# Designing a minibinder for a Bacillus DUF4937 protein

The target is a DUF4937 domain-containing protein from Bacillus, possibly just one domain of it. Its binding site combines a group of strands with neighboring helices and loops.

Target sequence: MLVKYIRCGVDSASREEFSLAQMGWEPLKHVPGFIRQFGGWTRPEGDADAVIFGLWESRASYDYFMSNLHDSLIGASSQMRYLQSFSAALFEEDEDIVHRHAASSELLDSFGARLDIPAGEVELVGEWEVRAAIS

Starting binder, 66 residues: SIVTMTPEESELLKTYIDTYKARDEYEAKNPSENIKEDPVYQAYSEILDTIFKELLILLKPKGLGQ

A model of the two together, with the target as the first chain:
Amino acid sequence: MLVKYIRCGVDSASREEFSLAQMGWEPLKHVPGFIRQFGGWTRPEGDADAVIFGLWESRASYDYFMSNLHDSLIGASSQMRYLQSFSAALFEEDEDIVHRHAASSELLDSFGARLDIPAGEVELVGEWEVRAAIS
Amino acid sequence: SIVTMTPEESELLKTYIDTYKARDEYEAKNPSENIKEDPVYQAYSEILDTIFKELLILLKPKGLGQ
């Protein structure tokens, strides 16, 4: 399983607009090999970054999405106009972790240890969550 | 293995944001039902389209988007 981690710097005045733009990724639920996306804000006190995790069955399914579908979705999204900074990582994880931890908060705790994100420093936004459609 | 933006990429992203704000400010000062046909608004939109495509080329390999 491939995990994509994204961290976005967002101006505090633009947090609501960025949050609304994140809902534009709902079509991911129909993408072959997509498993789940979830994210939220680093601590609501002071400057906050958006943190997003994307889970894919394989690197190949992720590469297919990036090559064929990504540009139209990001082009229709308004999120780029609120993005002050960007960083990302790709790493492999055992798919069994998704079966053991159904809640995205539990997955966050596991991935946070790997990425030096202190547990409890991320407040998940439920409206950003996308789960693969039943096939 | 966290990938980050270069200073040059950060400047381009800032230019995108500032240009978008400039178009929004122009629209607010020049409200029209036909704003998308306004030559100044169209000039901003052309610049924004150009910068957006450049940002995709530079940042998409670094994992821009979802």

The binder's two helices meet the target around M80 and R81. Its N-terminal loop follows the target strand containing F86, and its C-terminal tail reaches target K4 and W25. All structures and binding effects here are computed predictions, not experimental findings. Each trial makes substitutions in the parent sequence, meaning the best binder so far.

1. Does binding go down after Y20L/L55P/L64P? Yes, predicted binding falls sharply. In the parent sequence, Y20 rests against target R81, L55 against target M80, and L64 against target I74, M80 and F86. The variant cannot be placed reliably. Proline may disrupt the second helix or the tail, but the three effects cannot be separated.

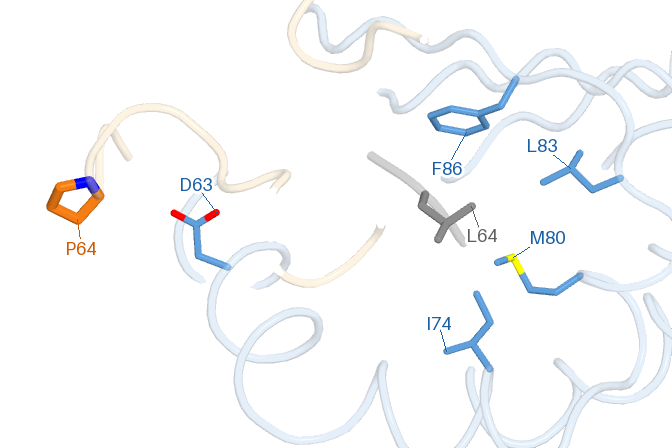
L64P laid onto the earlier pose, with the old side chain gray, the new one orange, and target D63, I74, M80, L83 and F86 blue. The close-ups each come from a single predicted structure, whose polar contacts are dashed; the text goes by what most predictions agree on, which may be fewer bonds.

2. What verdict would you give L64G? Very unfavorable: modelled binding drops steeply, with no dependable placement on the target. Glycine removes the side chain that meets target I74, M80 and F86, probably sacrificing a hydrophobic anchor while loosening the tail.

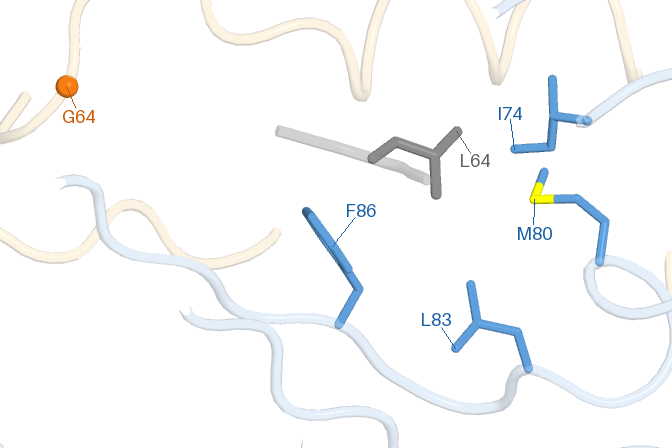
L64G laid onto the earlier pose, beside target I74, M80, L83 and F86.

3. What's the binding verdict on M5K/F52H/Q66N? Much weaker binding is predicted. Binder M5 normally touches target S85 and F86, F52 covers target I74, G75 and M80, and Q66 hydrogen-bonds to target Q22. Two more polar side chains and a shorter amide may fit poorly, but the new pose is too uncertain to tell.

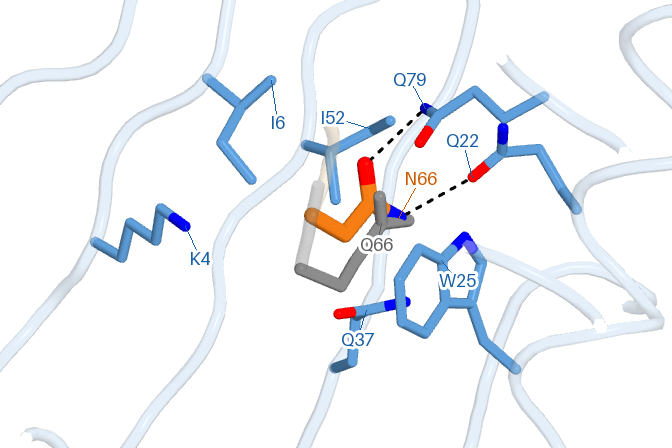
Q66N among target residues including I6, Q22, W25 and I52.

4. What is the net effect of I17R? A predicted gain in binding. Isoleucine on the first helix only grazes the target, whereas arginine lies against target R81 and Q84 and hydrogen-bonds to the backbone of target L83. Its longer reach and polar tip likely explain the gain. I17R is carried forward.

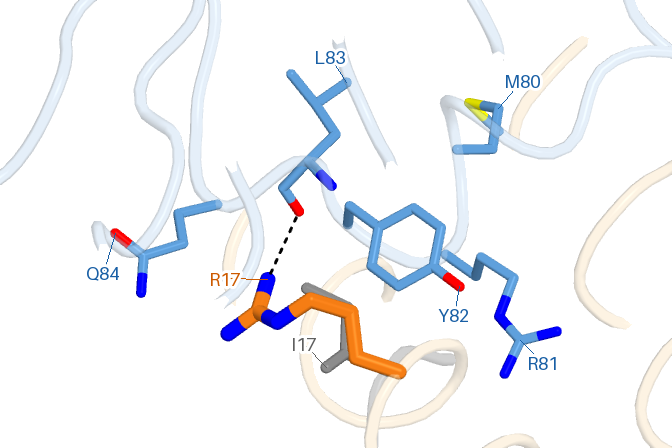
I17R beside target M80, R81, Y82, L83 and Q84.

5. Does I57A lose or gain affinity? Neither: predicted affinity is about level. Neither side chain at this second-helix position holds a lasting target contact, although binder L13 picks up target M80. The parent sequence stays unchanged.

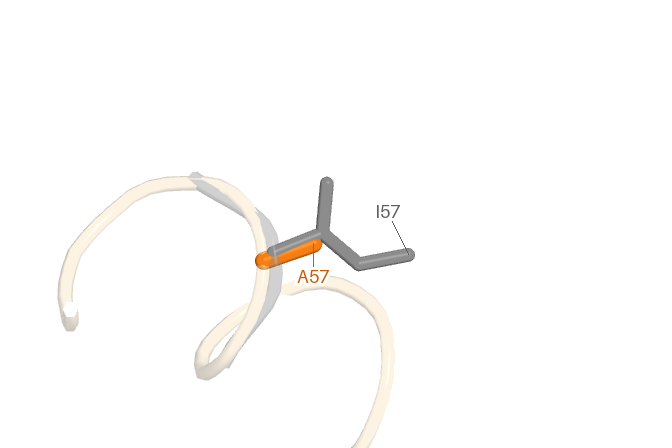
I57A, with no target residue close enough to draw.

6. Does binding drop with L13I/Y20P/K60F? Yes, by a large predicted margin, and no reliable pose emerges. Phenylalanine cannot reproduce K60's salt bridge to target D71 or its hydrogen bond to the target M66 backbone. Proline may also distort the first helix, where L13 meets target L83 and Q84 and Y20 meets target R81.

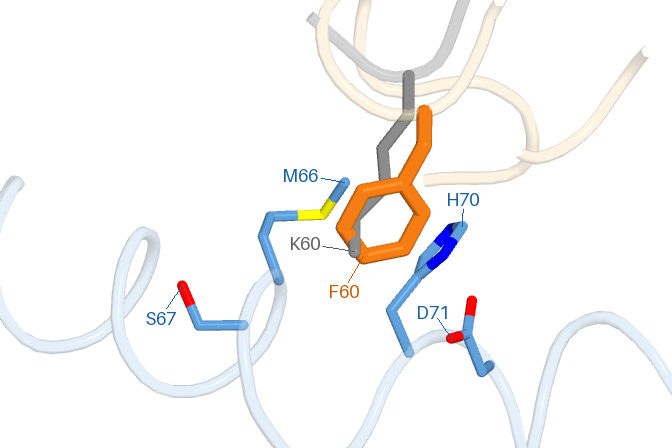
K60F near target M66, S67, H70 and D71.

7. How would you judge M5F/F52S/K60R? Strongly unfavorable: computed binding plunges, leaving the new contacts uncertain. Arginine keeps the positive charge that paired with target D71, but serine gives up the ring covering target I74, G75 and M80. That loss is a plausible cause, as is extra bulk at binder position 5.

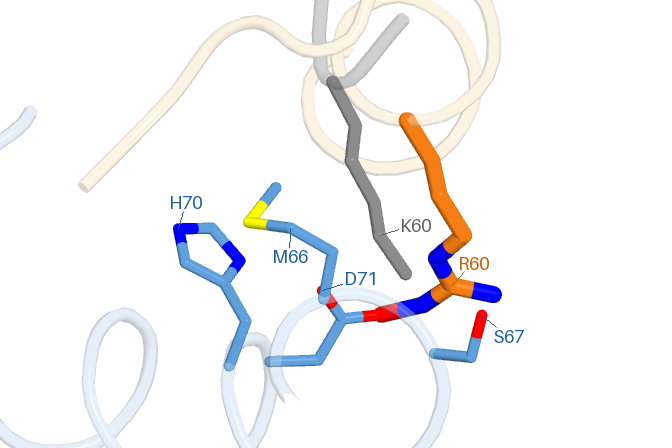
K60R near target M66, S67, H70 and D71.

8. What's the verdict on V40I/E46R/G63E? Unfavorable, with weaker predicted binding. Binder E63 adds a salt bridge to target R59 and a hydrogen bond to target Y62, while positions 40 and 46 stay off the interface. However, binder L64 loses target H70 and I74, and binder K62 loses target F86. These losses may outweigh the additions.

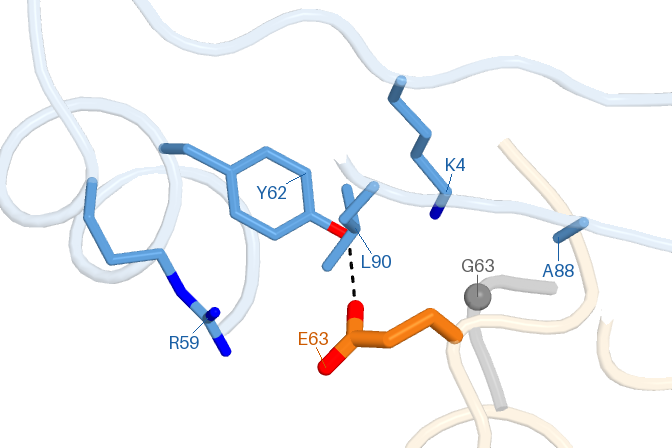
G63E with target K4, R59, Y62, A88 and L90.

9. What net effect does M5L/I57A/G65L have? A gain in modelled binding. Binder L5 adds a backbone hydrogen bond with target F86. L65 keeps the backbone bond to target K4 and now nestles against target H70 and M80, while binder Y20 gains a hydrogen bond to target R81. Since I57A alone is neutral, the leucines are the likelier contributors. All three substitutions are kept.

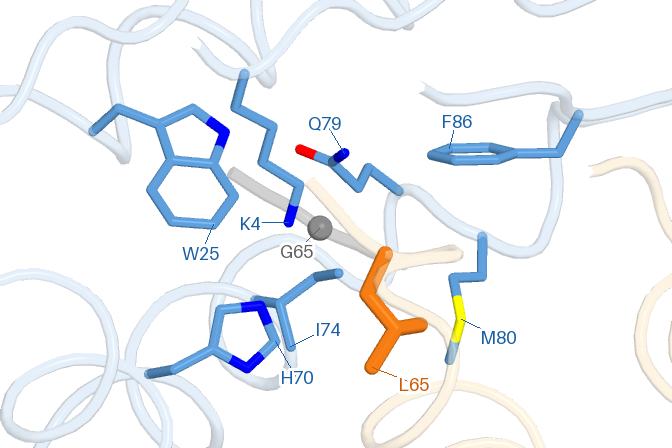
G65L among target residues including K4, H70, I74 and M80.

10. Does Q42R gain or lose affinity relative to the parent sequence? Neither, according to the prediction. Both glutamine and arginine at this second-helix position lack a persistent target partner, so the added charge seems to matter little. It is not kept.

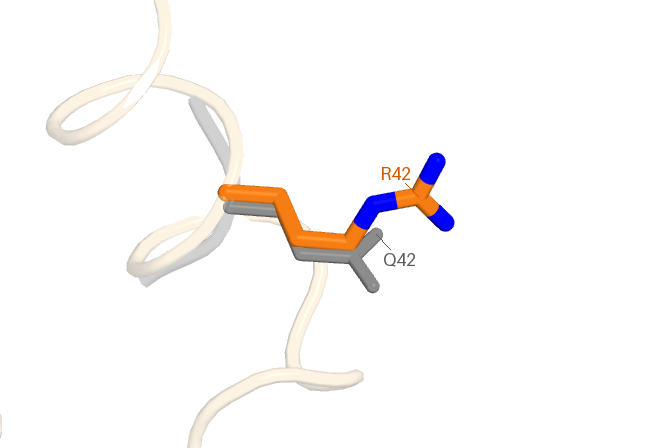
Q42R, with no target residue close enough to draw.

11. Does binding go down after Y16F/L56I/L65Q? Yes, it is predicted to fall. Binder F16 still meets target M80 and R81, but I56 loses target D71 and the more polar Q65 loses target M80. Binder F52 also slips off target I74 and G75, suggesting poorer packing across this patch.

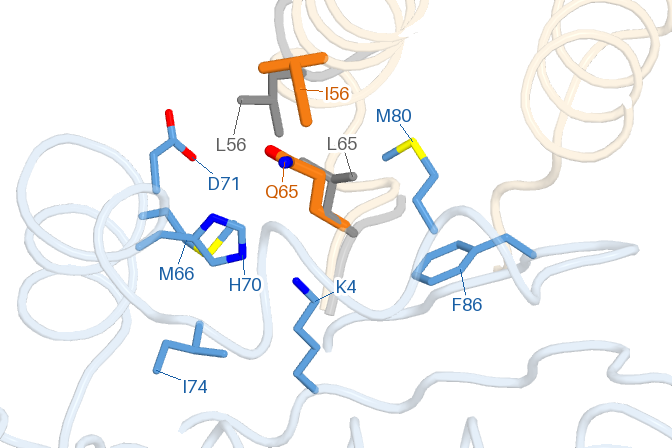
L65Q and L56I near target residues including H70, D71, I74 and M80.

12. What verdict would you give S1Y/Y16L/F52W? Very unfavorable: predicted binding is far weaker. Binder Y1 only brushes the target, L16 loses target R81, and the bulkier W52 loses target G75. Binder Y20 also gives up its hydrogen bond to target R81, which now has binder R23 nearby, a potentially repulsive pairing.

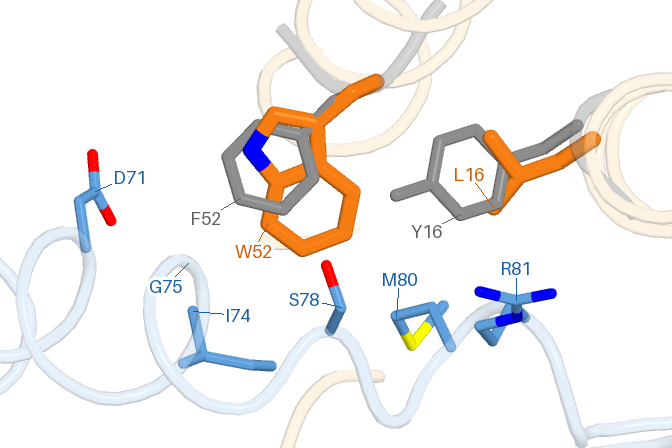
F52W and Y16L with target D71, I74, G75, S78, M80 and R81.

13. What's the binding verdict on L5I/R17Q/F52T? Unfavorable, with weaker computed binding. Binder I5 preserves the strand contacts, and Q17 hydrogen-bonds to the target backbone at M80 and L83, though it loses target Q84. The small T52 leaves target I74 and G75 and scarcely reaches target M80, which may be the main cost.

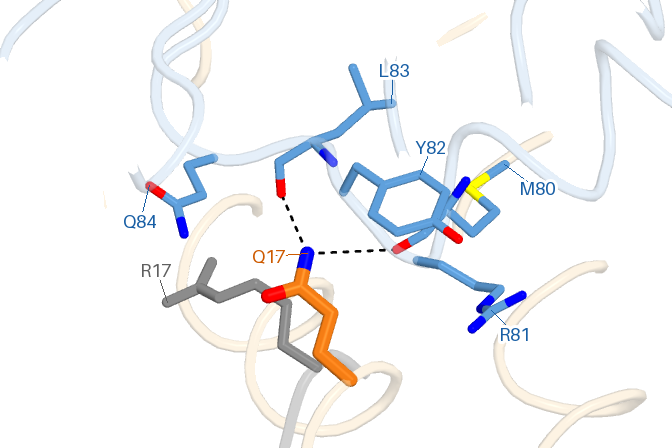
R17Q beside target M80, R81, Y82, L83 and Q84.

14. What is the net effect of L65W? A predicted loss in binding. Tryptophan retains leucine's contacts with target K4, H70 and M80, but binder F52 loses target I74 and G75, and binder L56 loses target D71. The large ring seems to fit at the expense of the second helix.

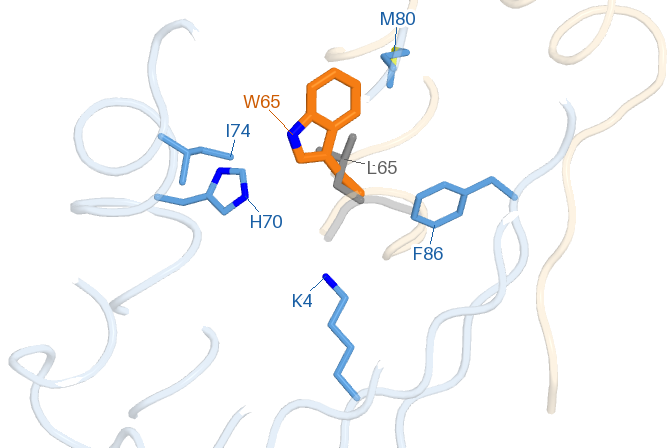
L65W with target K4, H70, I74, M80 and F86.

15. Does V3M/K62R/G63E lose or gain affinity? It gains predicted affinity. Binder M3 keeps the backbone pairing with target A88, and position 62 has no stable partner before or after. E63 forms a salt bridge with target R59, hydrogen-bonds to target K4 and Y62, and touches target L90, despite the like charge of target D63 nearby. Unlike in trial 8, no other contacts are lost, so the glutamate's value may depend on the surrounding sequence. All three substitutions are carried forward.

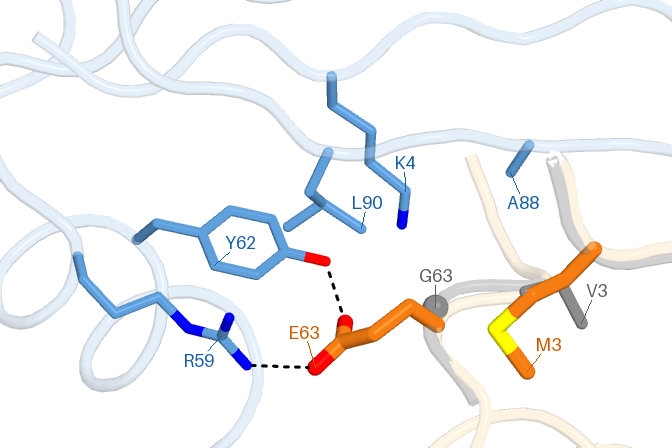
G63E and V3M with target K4, R59, Y62, A88 and L90.

16. Does binding drop with M3V/L5M/K36E? Yes, modelled binding declines. Binder positions 3 and 5 keep their strand contacts, and position 36 stays off the interface. In the tail, E63 loses its backbone bond to target K4 and Q66 loses target I6. The contacts at the substituted positions do not explain the decline.

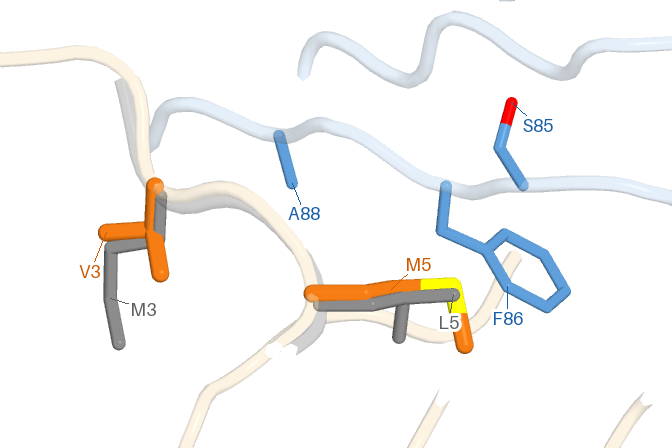
L5M and M3V beside target S85, F86 and A88.

17. How would you judge M3V/Y20F/K60P? Strongly unfavorable: expected binding falls steeply. Binder V3 keeps its backbone pairing, but F20 lacks tyrosine's hydroxyl and loses the hydrogen bonds to target S78 and R81. P60 loses the salt bridge to target D71 and the hydrogen bond to target M66, while binder E63 loses target K4 and R59. Together, these polar losses probably account for the drop.

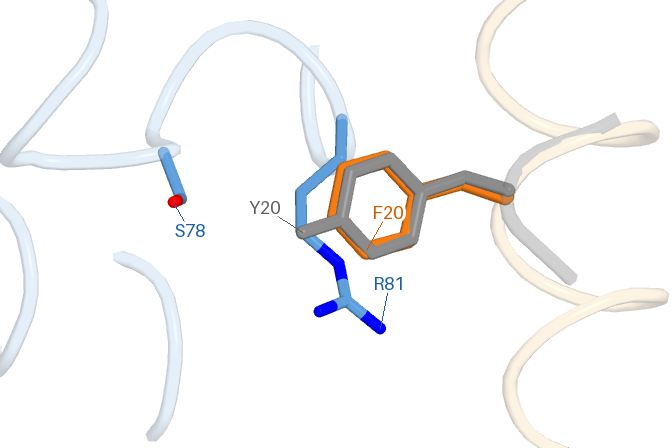
Y20F beside target S78 and R81.

18. What's the verdict on L5M/V40I/F52L? Unfavorable, with weaker predicted binding. Binder M5 keeps the strand contacts, and I40 has no lasting target partner. L52 reaches target M80 but no longer target I74 or G75, and binder L55 loses target M80. Leucine may be too small to replace the ring.

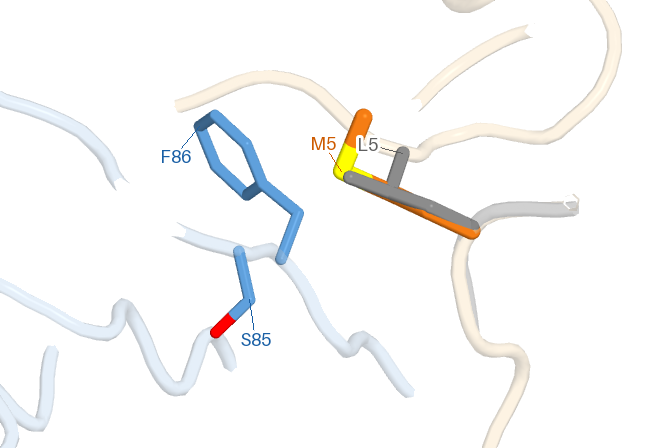
L5M beside target S85 and F86.

19. What net effect does Y16S have? A loss in predicted binding. Tyrosine lies against target M80 and R81, while serine holds neither. Binder L13 also loses target M80 and binder R17 loses target R81, suggesting that the ring helps seat its neighbors on the first helix.

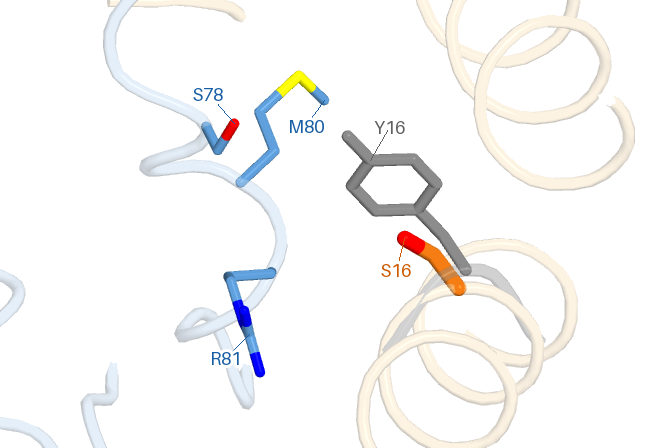
Y16S beside target S78, M80 and R81.

The best design comes from trial 15. It carries V3M/M5L/I17R/I57A/K62R/G63E/G65L and is predicted to bind far better than the start, with a confidently modelled interface.

Final binder: SIMTLTPEESELLKTYRDTYKARDEYEAKNPSENIKEDPVYQAYSEILDTIFKELLALLKPRELLQ

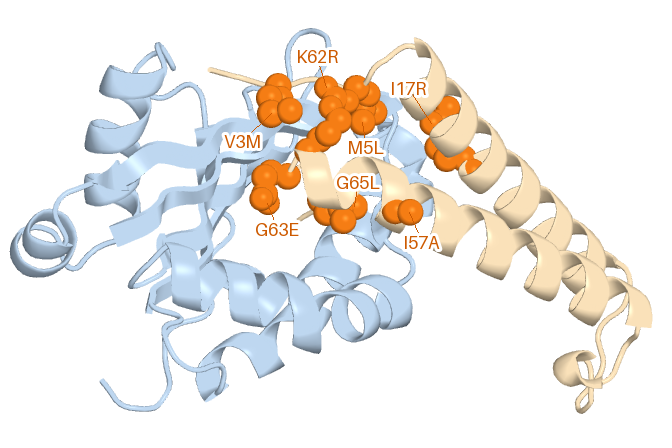
The final complex, with the target pale blue, the binder pale orange, and side chains that differ from the start as orange spheres.

For this target, the predictions favor well-fitted hydrophobic side chains around its I74, M80 and F86. That means an aromatic ring at binder position 16, phenylalanine at 52, and leucines at 64 and 65. Single substitutions support the choices at 16, 64 and 65. Every variant replacing F52 fares worse, though each carries other changes too.

Around that patch, they favor polar side chains that reach a partner: R17 to the target L83 backbone, Y20 to target S78 and R81, K60 to target D71, Q66 to target Q22 and, in a suitable sequence context, E63 to target R59. Of these, only R17 is tested alone. Binder positions 3 and 5 pair with the target strand through their backbones, with methionine and leucine in the best design.

The predictions argue against stripping the side chain at binder position 16 or 64, putting tryptophan at 65, or introducing prolines at the interface. They suggest little benefit from changing positions such as 42 and 57, which make no lasting contact with the target.